# Tuning a nanobody against phosphoribosyl-ATP pyrophosphatase

The target is phosphoribosyl-ATP pyrophosphatase from Gammaproteobacteria.

Target sequence: MSNVLKQLETILQQRKQEDSTSSYVASLYDKGLDTILKKIGEEATETVIAAKSGDKEQIIYETADLWFHSLVLLAQQDLSAEDVLNELERRFGLSGLDEKASRTK

Starting nanobody, numbered sequentially like the target: QVQLVESGGGLVQAGGSLRLSCAASRRSLRNYSVAWFRQAPGKEREFVAKIFWDTGTTTYGDSVKGRFTISRDKGKNTVYLQMDSLKPEDTAVYYCAARDARLLGIPDDDYAYWGQGTQVTVSS

A model of the two together, with the target as the first chain:
Amino acid sequence: MSNVLKQLETILQQRKQEDSTSSYVASLYDKGLDTILKKIGEEATETVIAAKSGDKEQIIYETADLWFHSLVLLAQQDLSAEDVLNELERRFGLSGLDEKASRTK
Amino acid sequence: QVQLVESGGGLVQAGGSLRLSCAASRRSLRNYSVAWFRQAPGKEREFVAKIFWDTGTTTYGDSVKGRFTISRDKGKNTVYLQMDSLKPEDTAVYYCAARDARLLGIPDDDYAYWGQGTQVTVSS
């Protein structure tokens, strides 16, 4: 996992303990899950718009925003980027039969 | 690169009210922190109020708390400063400033974008 993702995650976790006025991220945690989910939806929509326009710089910008707010959600739920990467890595190593067997529990 | 333009300044009597506007262009204020600052002649720039655009969370300087209200209209990409119970010491040039709230390695009070300012004069 990139050093950038680890650094970002560390900061996002630290912001859970901060006063809601001290940073944007702290204000997101204060407002709660629905506000974080709304941001994810908004950034996903902006990513679609950027892609439809063909603006490559904007695609990167909006994708980063979507990732950023997704990481906020994970932190809010006491999950991590590592949890997501582990699931993606699992999908590399499994066939369809192996995938089905691992999910029957 | 967001561009900010303040308006609504003017002359008002003590005890009166005034509403400042900060219209943003070229980029949505989505994911930005927006603040009002003021500077009187011979004094240092003073923090007035701040809003996180997306959450609506606000902060006020001690000298204006209870008298000033910061707000935003997402449809107009505009931030407002409602100033009530105005006093002569509120006389200053008022500046709108913005920063990308996602910049985690930069101090929260480090604003990259500034308007040209609007004069507010409160007469006794």

Structures and outcomes alike are computed, so each verdict comes from a model's score rather than an experiment.

## Round 1: D108P

Q: The starting nanobody is the first template, the design each mutant has to beat. Its D108, in CDR3, only grazes target S22 and S23. What happens with D108P?

A: The mutant ranks about the same, and the template stays. P108 holds no lasting contact with the target. Trading a charge for a rigid ring makes little difference, probably because the aspartate contributes little.

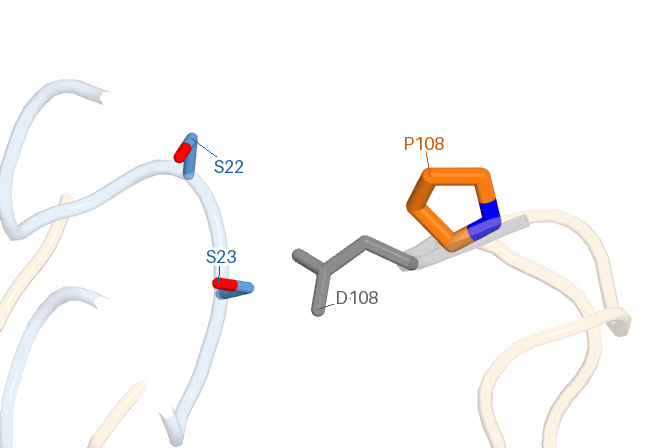
D108P near target S22 and S23, with the old side chain in gray, the new one in orange and target residues in blue. Each close-up shows one of several predicted models, with close polar atoms joined by dashes; the text follows the consensus of the predictions, so the two can differ.

## Round 2: R30S/G105L

Q: Binder R30, in CDR1, forms salt bridges with target E43, E46, E62 and D65, but also lies near the positive K39. G105, in CDR3, has no regular partner. How does R30S/G105L fare?

A: It is predicted to bind better and becomes the template. S30 gives up the salt bridges and hydrogen-bonds to target K39, while L105 settles against target I11. Relief of charge repulsion could help, as could the added hydrophobic contact, but this round cannot separate the two.

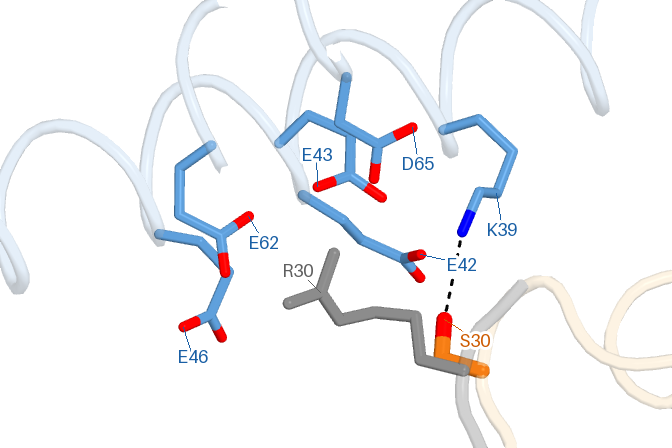
R30S with target K39, E42, E43, E46, E62 and D65.

## Round 3: R27Y/T59S

Q: In CDR1, binder R27 lies against target Y61 and hydrogen-bonds to it. In CDR2, T59 brushes target T21. What does R27Y/T59S do?

A: The score hardly moves, and neither mutation is kept. Y27 loses hold of Y61, while S59 sits more closely against T21. Either both changes matter little, or a loss and a gain cancel.

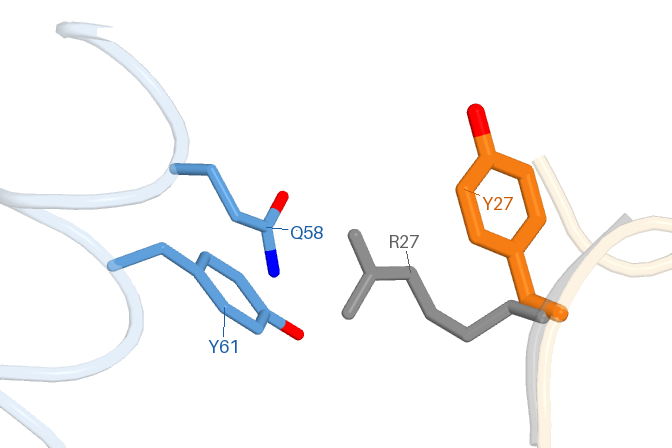
R27Y with target Q58 and Y61.

## Round 4: F52W/R102H

Q: Binder F52, in CDR2, nestles among target T21, S23, Y24 and S27. R102, in CDR3, rests on target D65 and F68, forming a salt bridge with D65 and a hydrogen bond with Y61. What follows from F52W/R102H?

A: The result is a far poorer predicted binder, and it is dropped. W52 keeps S23 and Y24 but loses T21 and S27. H102 still meets D65 and F68 and hydrogen-bonds to D65, but the salt bridge and the bond to Y61 are gone. Binder K50 also loses its hydrogen bond to the target T21 backbone, and L104 its contact with target L8.

Tryptophan may be too bulky for its spot, and histidine, shorter and mostly neutral, may be a poor substitute for arginine. Either could account for the decline.

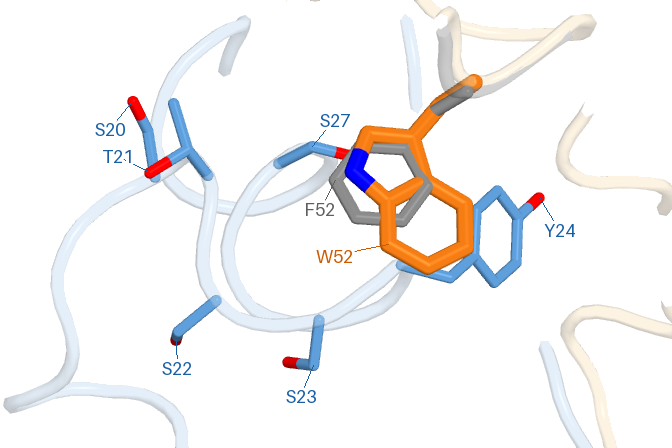
F52W with target S20 through Y24, and S27.

## Round 5: D108P

Q: Binder D108 still skims target S22 and S23, but the template now carries S30 and L105. Does D108P behave differently here?

A: Again it ranks level with the template and is left out. P108 just reaches S22, and binder L104 slips off target L8, with no evident net cost.

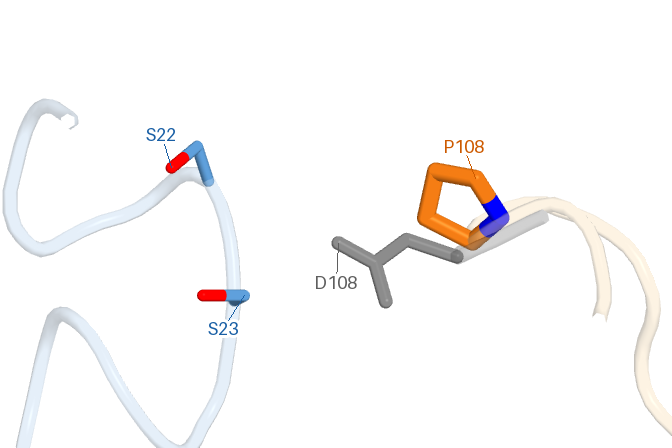
D108P beside target S22 and S23.

## Round 6: N31G

Q: Binder N31, in CDR1, hydrogen-bonds to target K39, E43 and D65. What comes of N31G, which removes the side chain?

A: This design is expected to be a stronger binder, and it takes over as the template. G31 makes no persistent contact. Elsewhere, binder R102 gains contact with target Y24, and L104 leaves target L8.

The contacts alone do not explain the gain. Glycine may let the loop relax or leave R102 more room. Hydrogen bonds to charged groups also compete with water, so those of asparagine may be worth less than they appear.

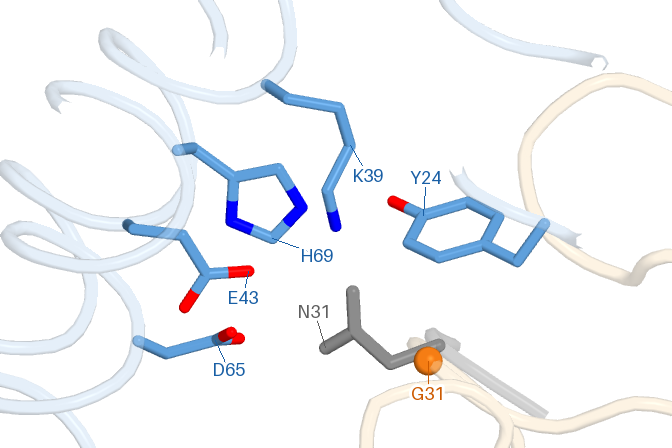
N31G with target Y24, K39, E43, D65 and H69.

## Round 7: S33A

Q: Binder S33, in CDR1, does not reliably touch the target. What is the effect of S33A?

A: It is predicted to bind about as well, so S33 remains. A33 also stays clear of the target, and binder L104 regains target L8. The hydroxyl appears dispensable, and the L8 contact seems to come and go with little consequence.

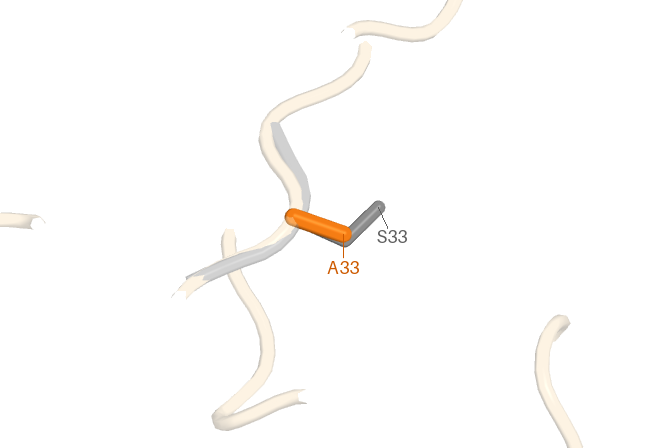
S33A, with no target residue near enough to be drawn.

## Round 8: D109T

Q: Binder D109, in CDR3, has no consistent partner on the target. How does D109T compare with the template?

A: The two are comparable by the score, and the template stands. T109 finds no partner either. This negative charge probably lies too far from the target to matter much.

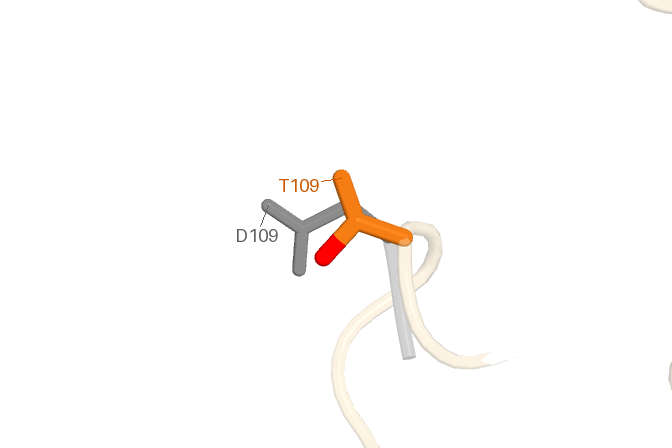
D109T, with no target residue within drawing range.

## Round 9: T55I/L105S

Q: Binder T55, in CDR2, hydrogen-bonds to target S27 and lies against S27, L28 and K31. L105 touches target I11. Where does T55I/L105S rank?

A: It ranks far worse and is discarded. I55 meets Y24, S27 and L28 but lacks the hydroxyl for the hydrogen bond, and S105 loses I11.

Other binder residues shift too. S30 loses its bond to target K39, F52 leaves T21, and D54 leaves Y24 and approaches the like-charged E43. New contacts, a hydrogen bond from binder T57 to target S27 and L104 against target L12, evidently do not compensate. The lost hydroxyl and the lost leucine are both plausible causes.

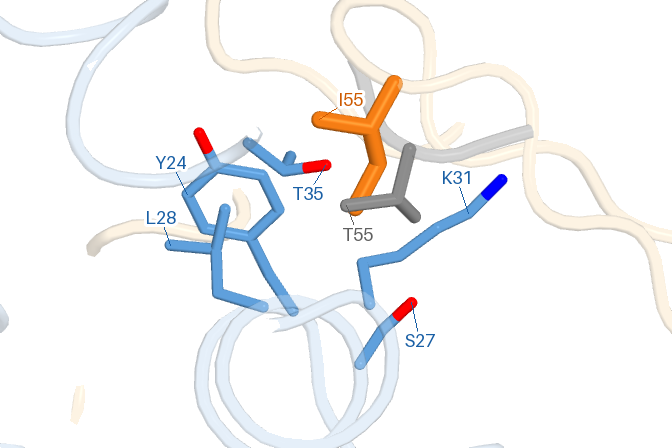
T55I with target Y24, S27, L28, K31 and T35.

## Round 10: S30R

Q: Binder S30 hydrogen-bonds to target K39. What happens when S30R restores the original arginine, now beside G31?

A: The design is neither superior nor inferior by the score, so S30 stays. R30 forms salt bridges with target E43, E46 and E62, but again sits near K39. Attraction may be offset by repulsion and the cost of shedding water.

This hints that G105L supplies the gain in round 2, although the intervening N31G leaves that uncertain.

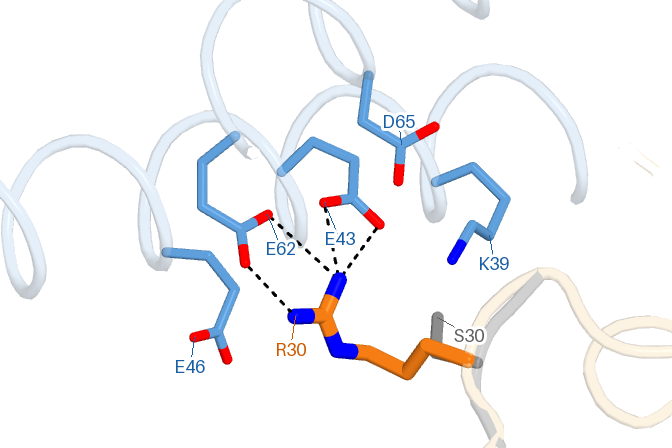
S30R with target K39, E43, E46, E62 and D65.

## Round 11: D108P/D109T

Q: Binder D108 lightly touches target S22 and S23, and D109 stands apart from the target. What does D108P/D109T do by removing both charges from CDR3?

A: Predicted binding is essentially unchanged, and the pair is not adopted. P108 grazes S22, and T109 stays out of contact. Neither aspartate seems to be covering for the other.

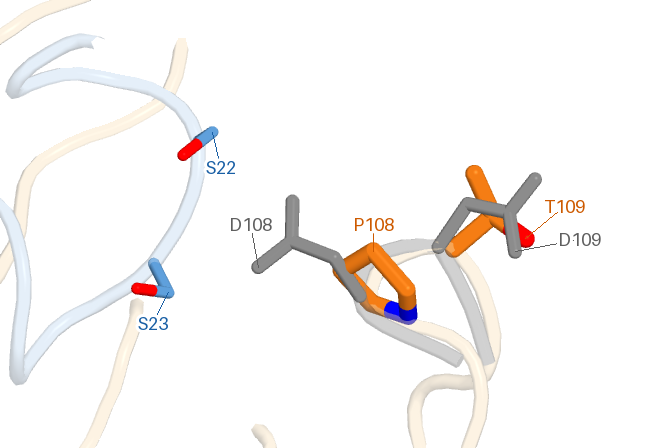
D108P/D109T with target S22 and S23.

## Round 12: D54M/R102S

Q: Binder D54, in CDR2, touches target Y24 and forms a salt bridge with K39, though it is near the negative E42. R102 lies against target Y24, D65 and F68, bonding to Y61 and pairing with the D65 charge. How does D54M/R102S turn out?

A: It is expected to be a much weaker binder, and the template is retained. M54 spreads across Y24, T35, K38 and K39 without a salt bridge, and S102 keeps only F68. Binder K50 and F52 both lose target T21, while binder R27 and S30 gain hydrogen bonds to target Q58 and E42, respectively.

Broader contact apparently cannot replace the lost charge pairs. R102 is also replaced in round 4, which makes it a suspect, but neither round tests it alone.

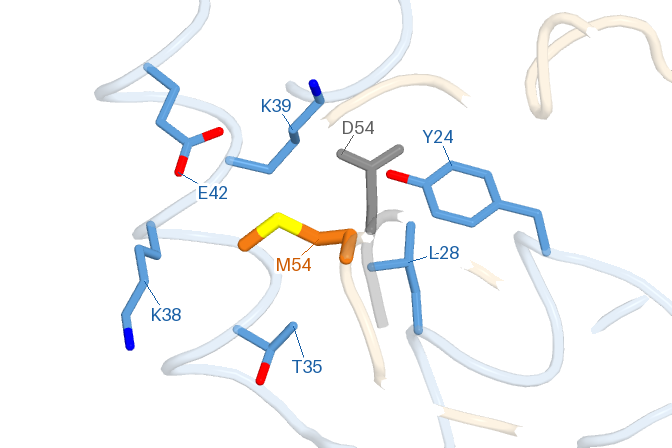
D54M with target Y24, L28, T35, K38, K39 and E42.

## Round 13: D108E

Q: Binder D108 sits at the edge of target S22 and S23. What about D108E, which keeps the charge and lengthens the side chain?

A: It ties with the template and is not carried forward. E108 does lean on S23, but a small polar contact at the rim probably adds little. Aspartate, glutamate and proline all serve about equally here.

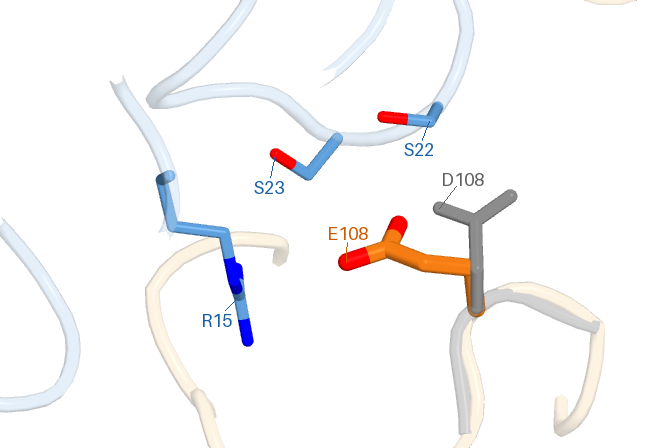
D108E with target R15, S22 and S23.

## Round 14: F52N

Q: The ring of binder F52 contacts target T21, S23, Y24 and S27. What does F52N, a smaller and polar replacement, bring?

A: The mutant is predicted to bind far worse, so F52 stays. N52 retains only Y24, although binder L104 picks up target L12.

As a single mutation, this ties the loss to position 52. The phenyl ring probably fills a surface that asparagine cannot cover. Since the larger tryptophan also loses T21 and S27, shape seems to matter as well as hydrophobicity.

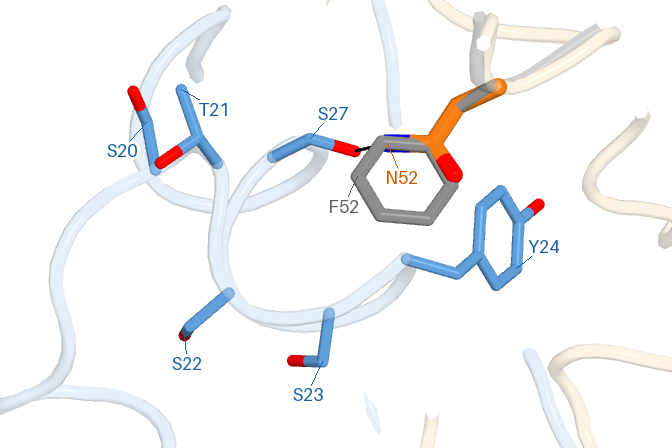
F52N with target S20 through Y24, and S27.

## Round 15: T55S/L104F

Q: Binder T55 hydrogen-bonds to target S27 and also touches L28 and K31. L104, in CDR3, sits against target I11 and F68, with a backbone hydrogen bond to R15. What is the verdict on T55S/L104F?

A: It is markedly inferior by the score, and both mutations are set aside. S55 keeps the bond to S27 but loses L28 and K31. F104 preserves the leucine's contacts and adds target L8, yet binder L105 comes away from I11.

The missing threonine methyl may matter, or the larger ring may displace its neighbor. As in round 9, a change at 55 coincides with loss of the L105 contact, so their effects remain entangled.

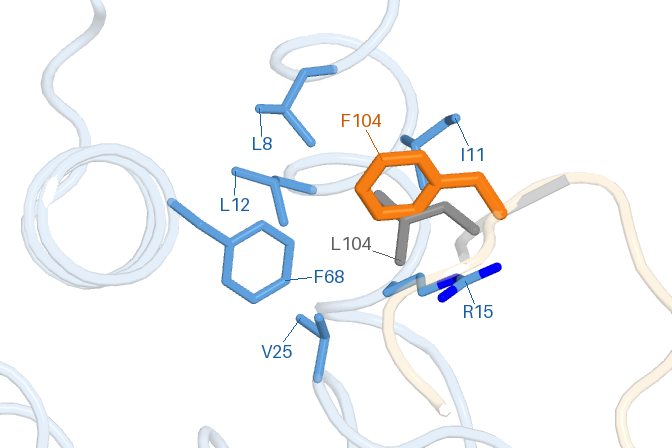
L104F with target L8, I11, L12, R15, V25 and F68.

## Round 16: T58Y

Q: Binder T58, in CDR2, makes glancing contact with target T21. What changes with the much larger side chain of T58Y?

A: Very little, as it ranks alongside the template and is not kept. Y58 still only skims T21, suggesting that its ring points away from the interface.

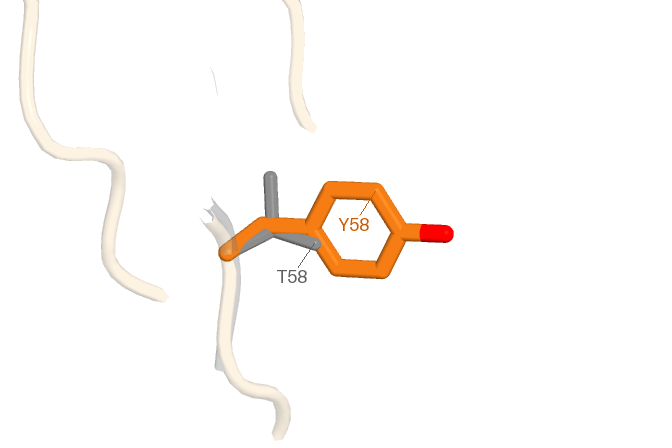
T58Y, with no target residue close enough to be shown.

## What the target wants

The best design overall is the round 6 template, carrying R30S/N31G/G105L. It ranks far better than the start, and its interface is predicted with confidence.

Final nanobody: QVQLVESGGGLVQAGGSLRLSCAASRRSLSGYSVAWFRQAPGKEREFVAKIFWDTGTTTYGDSVKGRFTISRDKGKNTVYLQMDSLKPEDTAVYYCAARDARLLLIPDDDYAYWGQGTQVTVSS

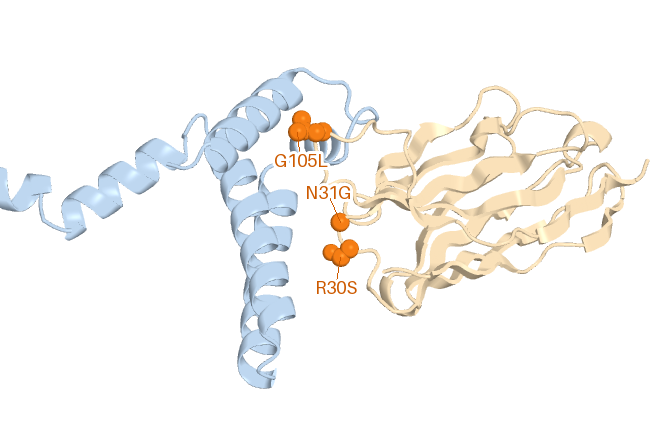
The final complex, with the target in pale blue, the binder in pale orange and the side chains that differ from the start as orange spheres.

The predictions favor a close CDR2 fit along target T21 to K31. Phenylalanine at binder 52 has the clearest support, with K50 bonding to the target T21 backbone nearby. On evidence from paired mutations, they also favor threonine at 55, offering both hydroxyl and methyl, and aspartate at 54 opposite target K39.

In CDR3, again from paired mutations, they favor a long, positive arginine at 102 for target D65 and Y61, and leucines at 104 and 105 for the hydrophobic patch around target I11. In CDR1, glycine is preferred to asparagine at 31, while 30 accepts serine or arginine.

Binder positions 33, 58, 108 and 109 tolerate the substitutions tried but gain nothing. The changes to avoid are a small polar residue at 52 and, more tentatively, extra bulk at 52 or 104, replacing T55 or L105, and removing the charges at 54 and 102.